# Changing a minibinder against an archaeal Roadblock/LAMTOR2 protein

The target is a Roadblock/LAMTOR2 domain-containing protein from archaeon MnTg01.

Target sequence: MKCETLVDKILDSDHHVRFAAIFDMSGNVKASKERKGIVRMVSSDKTKEWASLAVNAWKHREQLYPMIGEGQYVLAVYKNLKRITMPVGKDHLIYVTFDNDGGQEDIIRAVQNQKPGFGVPGLE

Starting binder: MKKIFVLKLKDVILIVTVIDKEIYIDGDGEFDVVKLKYKPNALLVNIDGDYYLIVVEDGKVKVKKLKV

The two are predicted to dock like this:
């Protein structure tokens, strides 16, 4: 594992990415990083709140899996911001926010391309 | 072949794009969407706590509101 390495790769993949984090499914923040020069909003308390909300939302949707099948990722759309949440490994959740004018499919693909390397022995 | 569907659900306009049997979504308003792992022609959309299953079959879009 290198949660911090994964966060760095996600931020470097596209300049529209504002914030990237890895949470475990207990709601703990394993790594987080803001793009330099973006609004500094993020206390550790605020990041922990985001982790709890994201993990709980993911778990709530899991109640639908018998009806609709497993979720691959969630895209959340807001007026000034988009967010992707995506499982990685057995018990982690990727959390990424980016500008509305970012290429959402390119960012989703960039995040998906990092998943096979997570938790592989010898990878950073 | 690219096909585009425009849906209005509650106060959100959804633009659903189908390219090579893959379904993509964007829109105007606030919502979230789950891309399903094994059902590429379907999306689960949440608008303010209401969940909608959107399925594209035979060139048509079907929408079902789910009880959650």
């Amino acid at each position: 594992m290198k949660c911090e390495t994964l966060v760095d790769k996600i931020l470097d993949s596209d300049h529209h990415v504002r914030f990237a984090a890895i949470f475990d499914m207990s709601g703990n923040v394993k790594a987080s990083k803001e793009r330099k020069g973006i609004v500094r909003m993020v206390s550790s308390d605020k990041t922990k709140e985001w982790a709890s909300l994201a993990v709980n939302a993911w778990k709530h949707r899991e109640q639908l899996y018998p009806m609709i099948g497993e979720g691959q990722y969630v895209l959340a759309v807001y007026k000034n911001l988009k967010r992707i949440t995506m499982p990685v490994g057995k018990d982690h959740l990727i959390y990424v926010t980016f500008d509305n004018d970012g290429g959402q499919e390119d960012i989703i693909r960039a995040v998906q391309n990092q998943k096979p390397g997570f938790g592989v022995p010898g990878l950073e | 072949m690219k096909k585009i569907f425009v849906l209005k659900l509650k106060d959100v306009i959804l633009i659903v794009t189908v390219i090579d049997k893959e379904i993509y979504i964007d829109g105007d308003g606030e919502f979230d969407v789950v891309k399903l792992k094994y059902k590429p022609n379907a999306l689960l959309v949440n608008i303010d706590g209401d969940y909608y299953l959107i399925v594209v079959e035979d060139g048509k879009v079907k929408v079902k509101k789910l009880k959650v």

All structures and effects on binding here are a prediction model's informed guesses, not measurements.

## Y24L, E30S, V33F and L44I

The binder's Y24 rests on target E105, E30 on target Y78, and L44 on target L64 and I68, while V33 pairs its backbone with target L75. What do Y24L, E30S, V33F and L44I do?

Prediction: This variant is less likely to bind, by the model, so the starting design remains the baseline. It has no reliable pose, leaving the cause unclear.

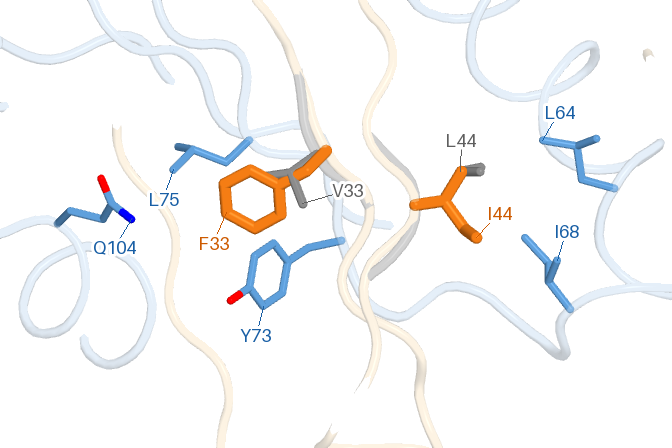
V33F and L44I near target L64, I68 and L75, with old side chains gray, new ones orange and target residues blue. Here and below, any dashes link polar atoms that lie close in one sampled model; the text follows the consensus of the predictions, so the two can differ.

## I25M, F31P, V34L and L36N

The backbones of binder I25 and F31 hydrogen-bond to target Q104 and V77, while V34 and L36 touch target V74 and I68. How does the design take I25M, F31P, V34L and L36N?

Prediction: The model finds binding far less likely and settles on no pose. Proline lacks a backbone NH and may disrupt strand pairing, though it is not tested alone.

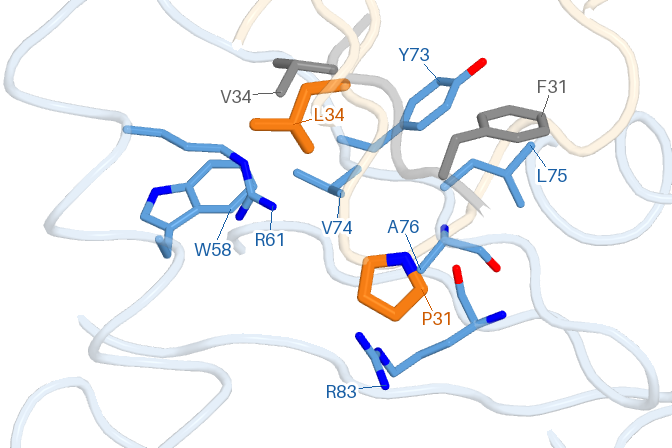
F31P and V34L, laid onto the earlier design's pose, near target V74, L75 and A76.

## I25L, E30Q, K35Q and L44F

Binder K35 pairs with the backbone of target Q72 and Y73, and I25, E30 and L44 meet target Q104, Y78 and the L64/I68 patch. What follows from I25L, E30Q, K35Q and L44F?

Prediction: Binding is again far less likely, by the model. With no dependable pose, no single change can be blamed.

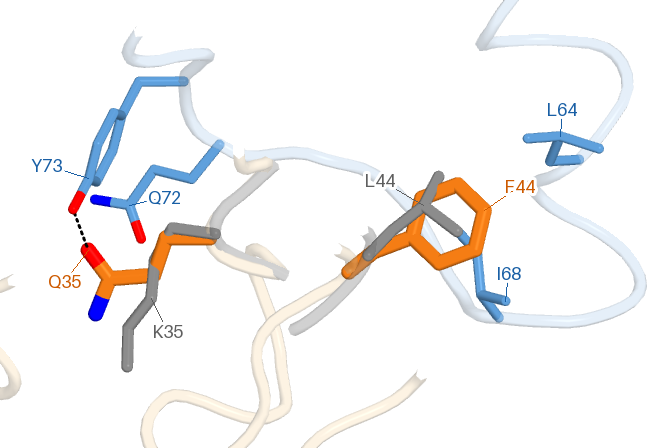
K35Q and L44F near target L64, I68, Q72 and Y73.

## V6K, I19T, D32S and V68I

Binder D32 forms a salt bridge with target R61 and touches V74 and A76, binder V68 touches target L64, and V6 and I19 make no steady contact. What about V6K, I19T, D32S and V68I?

Prediction: The model rates this variant more likely to bind, and it becomes the baseline. S32 keeps only A76. The binder's new I68 reaches target M67 as well as L64, while binder L66 lets go of M67. The larger hydrophobic side chain may help, but no change is isolated.

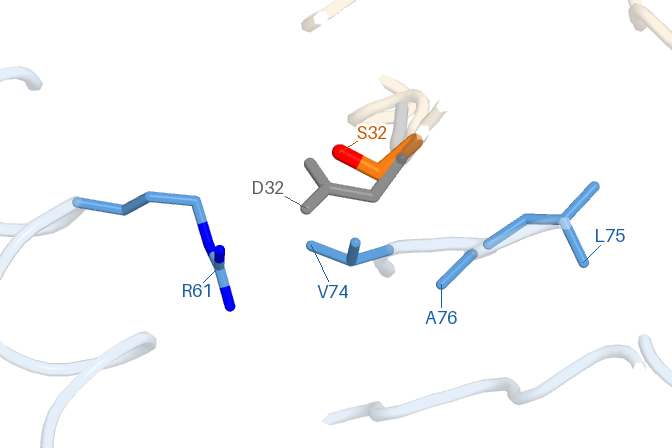
D32S near target R61, V74 and A76.

## I25V

Binder I25, in the third strand, hydrogen-bonds to target Q104 through its backbone. Does I25V matter?

Prediction: By the model, binding is about as likely as before, and the baseline stays. The hydrogen bond persists, as suits a contact made by the backbone.

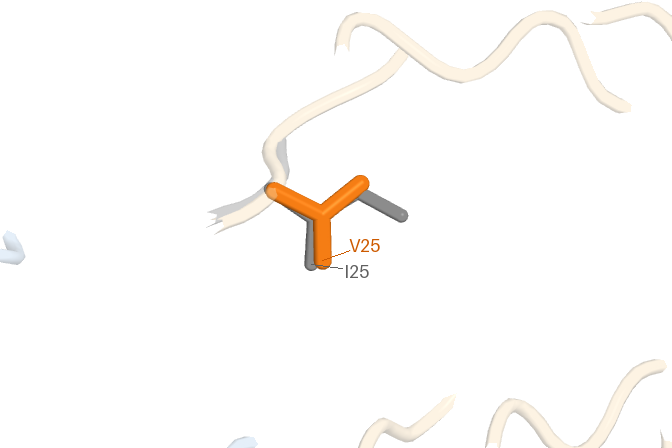
I25V, with no target residue close enough to be drawn.

## E30D, F31W, V33M and K35E

Binder E30 touches target Y78, and F31, V33 and K35 pair along the target strand from V77 to Q72. How do E30D, F31W, V33M and K35E fare?

Prediction: The variant is far less likely to bind, by the model. The pairing survives and E35 adds a hydrogen bond to Y73, but binder Y24, I25 and D26 lose their links to target E105, Q104 and K82. Bulkier side chains at 31 and 33 may push the neighboring strand away.

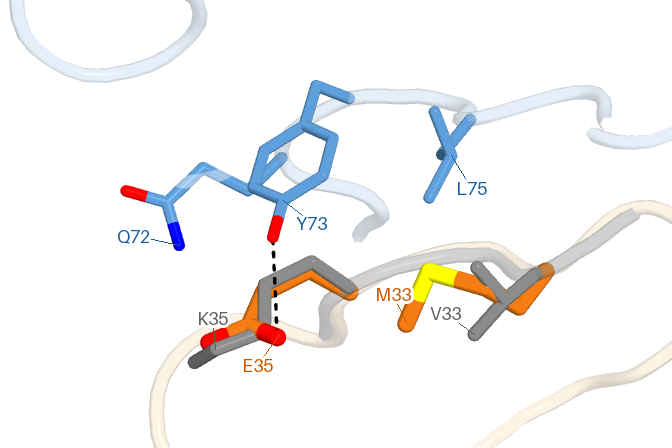
K35E and V33M near target Q72, Y73 and L75.

## I25A

Binder I25 still meets target Q104 through its backbone. What happens with I25A?

Prediction: The model makes binding more likely, and A25 joins the baseline. The hydrogen bond remains, while binder V33 stops packing against target L75, so the contacts do not explain the gain. Perhaps alanine lets the strand settle in a way that branched isoleucine and valine do not.

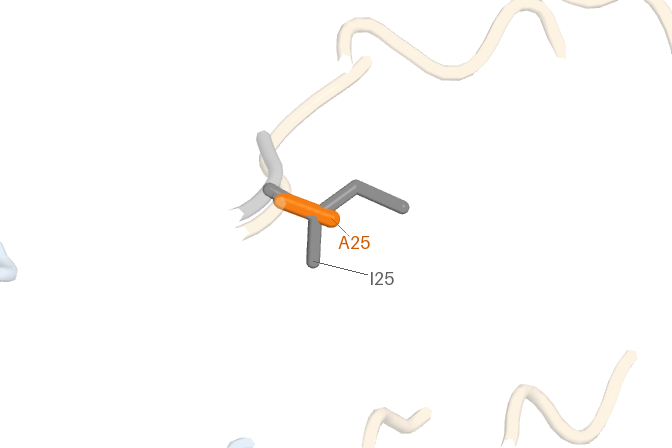
I25A, with no target residue near enough to be drawn.

## V34I, A42S, N46E and G59D

Binder V34 lies against target V74, while A42, N46 and G59 have no steady partner. What comes of V34I, A42S, N46E and G59D?

Prediction: This variant is more likely to bind, by the model, and all its changes are carried forward. I34 touches target R61 as well as V74, and E46 forms a salt bridge with R61. Packing against the arginine while balancing its charge plausibly helps, though the credit cannot be divided.

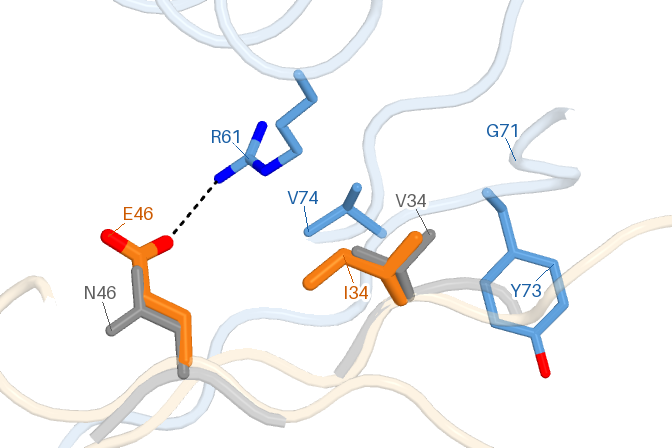
V34I and N46E near target R61 and V74.

## D26N, I34V, K39P and L44K

Binder D26 forms a salt bridge with target K82, I34 touches target R61 and V74, and K39 and L44 contact target I68. What is the effect of D26N, I34V, K39P and L44K?

Prediction: Binding becomes far less likely, by the model, with no trustworthy pose. Neutralizing D26 and putting a charge against a hydrophobic patch are both possible causes.

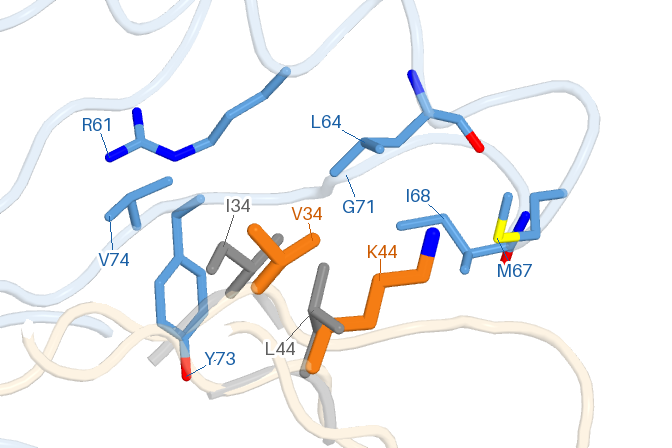
I34V and L44K, laid onto the earlier design's pose, near target R61, I68 and V74.

## A25K, E30N, F31W and Y51W

Binder A25, E30, F31 and Y51 meet target Q104, Y78, V77 and L64, respectively. Where do A25K, E30N, F31W and Y51W lead?

Prediction: The model judges binding far less likely and cannot place the binder with confidence. The larger side chains at 25, 31 and 51 may crowd the interface.

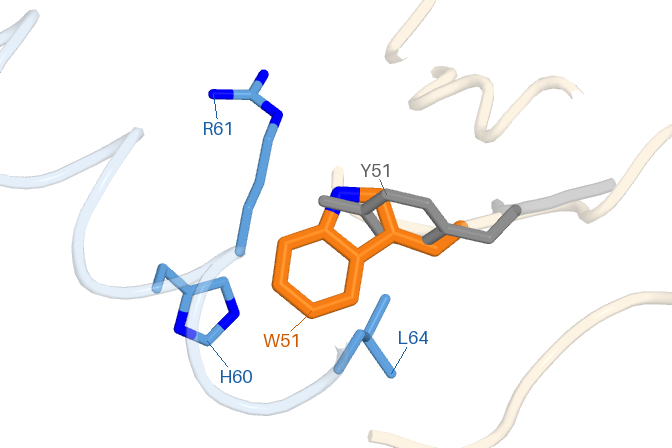
Y51W near target H60, R61 and L64.

## I34D, K35Y, K37N and Y51Q

Binder I34 touches target R61 and V74, K35 pairs with target Q72 and Y73, K37 forms a salt bridge with target E70, and Y51 covers target L64. What do I34D, K35Y, K37N and Y51Q bring?

Prediction: This variant is less likely to bind, by the model. D34 gains a salt bridge with R61 and a hydrogen bond to target Y65. However, N37 cannot balance the charge of E70, Q51 only grazes L64, and links to target K82, Q104 and R109 disappear. These losses seem to outweigh the gains.

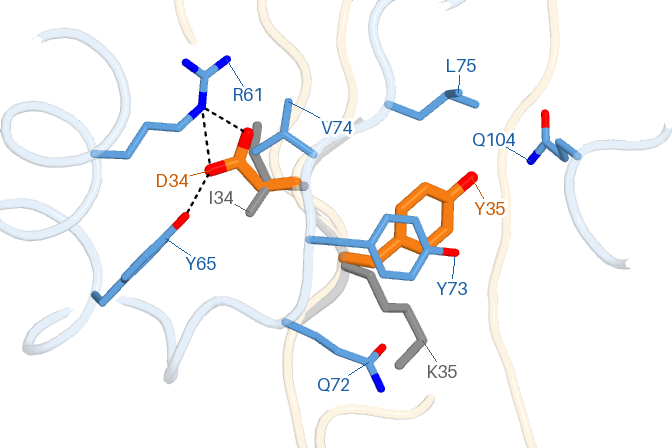
K35Y and I34D near target R61, Y65, Y73 and V74.

## D26A, V33Y, L36E and E46R

Binder D26 and E46 form salt bridges with target K82 and R61, V33 pairs with target L75, and L36 touches target I68. How about D26A, V33Y, L36E and E46R?

Prediction: By the model, the result is less likely to bind. Y33 adds contacts with target Y73, and E36 trades I68 for target G69 and the E70 backbone. Both salt bridges vanish, a probable cost, and R46 carries the same charge as R61.

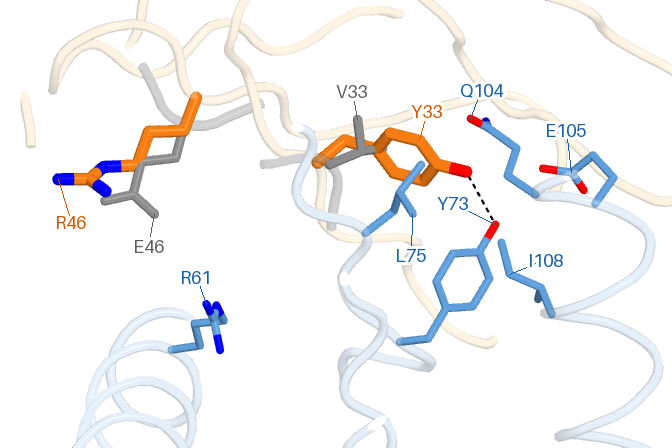
V33Y and E46R near target R61, Y73 and L75.

## E22R, D26N, K35D and K67A

Binder E22 forms a salt bridge with target R109 close to the like-charged E105. D26 bridges to target K82, K35 pairs with target Q72 and Y73, and K67 brushes target M67. What results from E22R, D26N, K35D and K67A?

Prediction: The model considers binding far less likely. R22 switches its salt bridge to E105, N26 holds K82 by a neutral hydrogen bond, and D35 hydrogen-bonds to Q72. The contacts do not explain so large a drop, though an acid at 35 may be unwelcome near target E70.

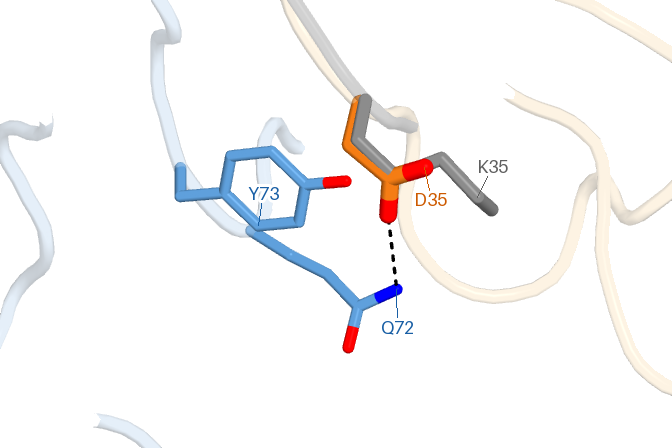
K35D beside target Q72 and Y73.

## L44Q

Binder L44, in the fifth strand, rests against target I68. What does L44Q do?

Prediction: This change alone makes binding less likely, by the model. Q44 still touches I68, but binder K39 loses its hydrogen bond to that residue's backbone, E46 its salt bridge with target R61, and Y51 its packing on target L64. Leucine's shape and nonpolar surface probably help seat this face against the target helix.

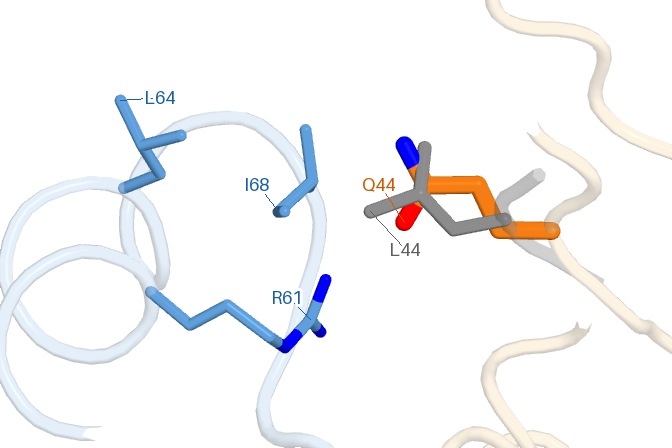
L44Q near target R61, L64 and I68.

## Y24R, A25S, F31L and E46M

Binder Y24, A25 and F31 contact target E105, Q104 and V77, and E46 forms a salt bridge with target R61. How do Y24R, A25S, F31L and E46M play out?

Prediction: The variant is far less likely to bind, by the model. R24 gains a salt bridge with E105 and L31 keeps V77, but S25 loses the Q104 hydrogen bond and M46 has no steady partner. The new charge pair apparently cannot compensate.

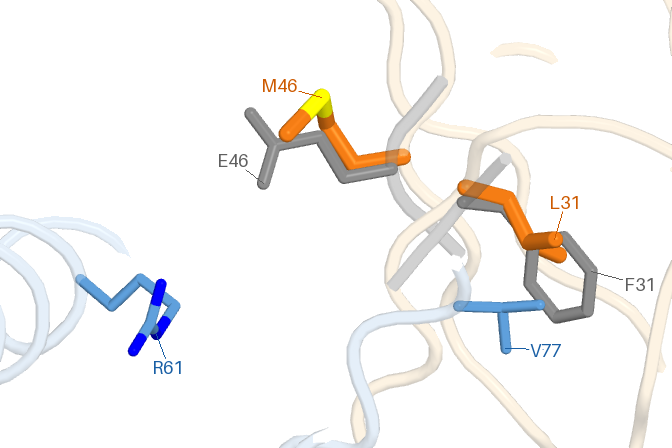
F31L and E46M near target V77 and R61.

## A25L, E30W, K39F and L66M

Binder A25 and E30 meet target Q104 and Y78, K39 hydrogen-bonds to the backbone of target I68, and L66 skims that same residue. What changes with A25L, E30W, K39F and L66M?

Prediction: Binding is far less likely in the model. L25 and W30 keep their partners, and M66 packs against target M67, but F39 loses the hydrogen bond. That loss or the added bulk may be responsible.

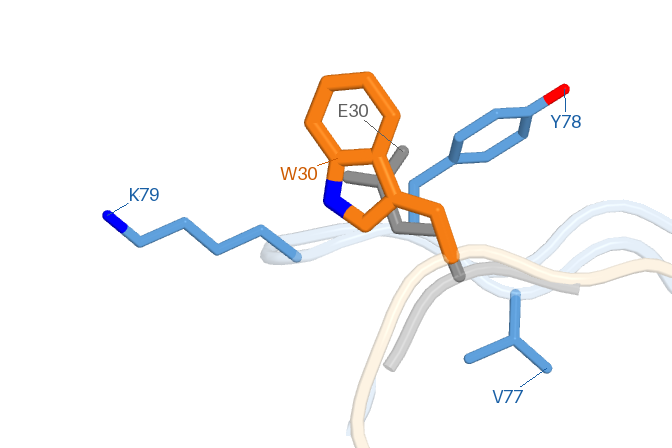
E30W near target V77, Y78 and K79.

## Y24F, A25I, F31V and Y38R

Binder Y24, A25 and F31 touch target E105, Q104 and V77, while Y38 lightly meets target E70. What is the outcome of Y24F, A25I, F31V and Y38R?

Prediction: By the model, this variant is far less likely to bind. F24 reaches Q104 as binder D26 stops packing there, R38 finds no partner, and the backbone bonds hold. Undoing the earlier I25A probably contributes, but the contacts explain little.

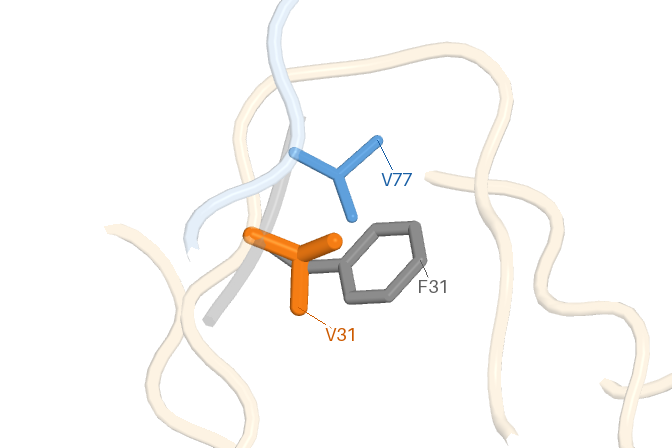
F31V beside target V77.

## What the target asks of a binder

The best design carries V6K, I19T, I25A, D32S, V34I, A42S, N46E, G59D and V68I. By the model, it is far more likely to bind than the start, and its predicted interface is confident.

Final binder: MKKIFKLKLKDVILIVTVTDKEIYADGDGEFSVIKLKYKPNSLLVEIDGDYYLIVVEDDKVKVKKLKI

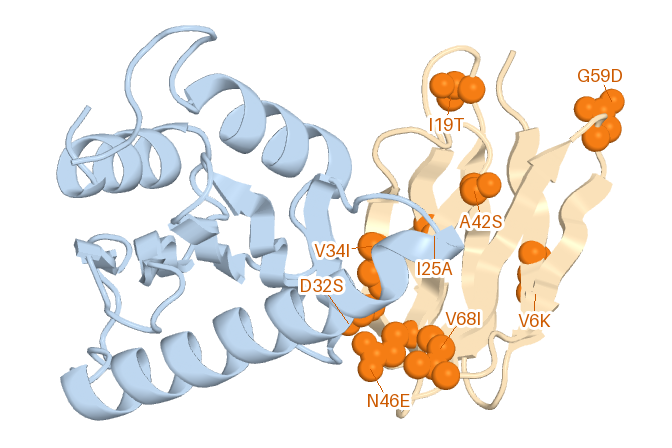
The whole final complex, with the target pale blue, the binder pale orange and side chains that differ from the start as orange spheres.

The predictions favor a binder that extends the target's sheet, with the backbones of F31, V33, K35 and K37 paired along target V77 to E70. Beside this strand, they favor alanine at 25, its backbone bonded to target Q104.

They also favor hydrophobic side chains on the target's helix: binder L36 and L44 against target I68, and binder Y51 and I68 against target L64. Around these, the preferred design matches charges, with binder E22, D26, K37 and E46 facing target R109, K82, E70 and R61. Binder I34 packs against R61 too, and K39 bonds to the backbone of target I68.

The predictions disfavor glutamine at 44 and isoleucine or valine in place of A25, the clearest lessons because single changes support them. Combined changes also caution against replacing F31, introducing proline at the interface, or giving up the acids at 26 and 46, even when new contacts appear elsewhere.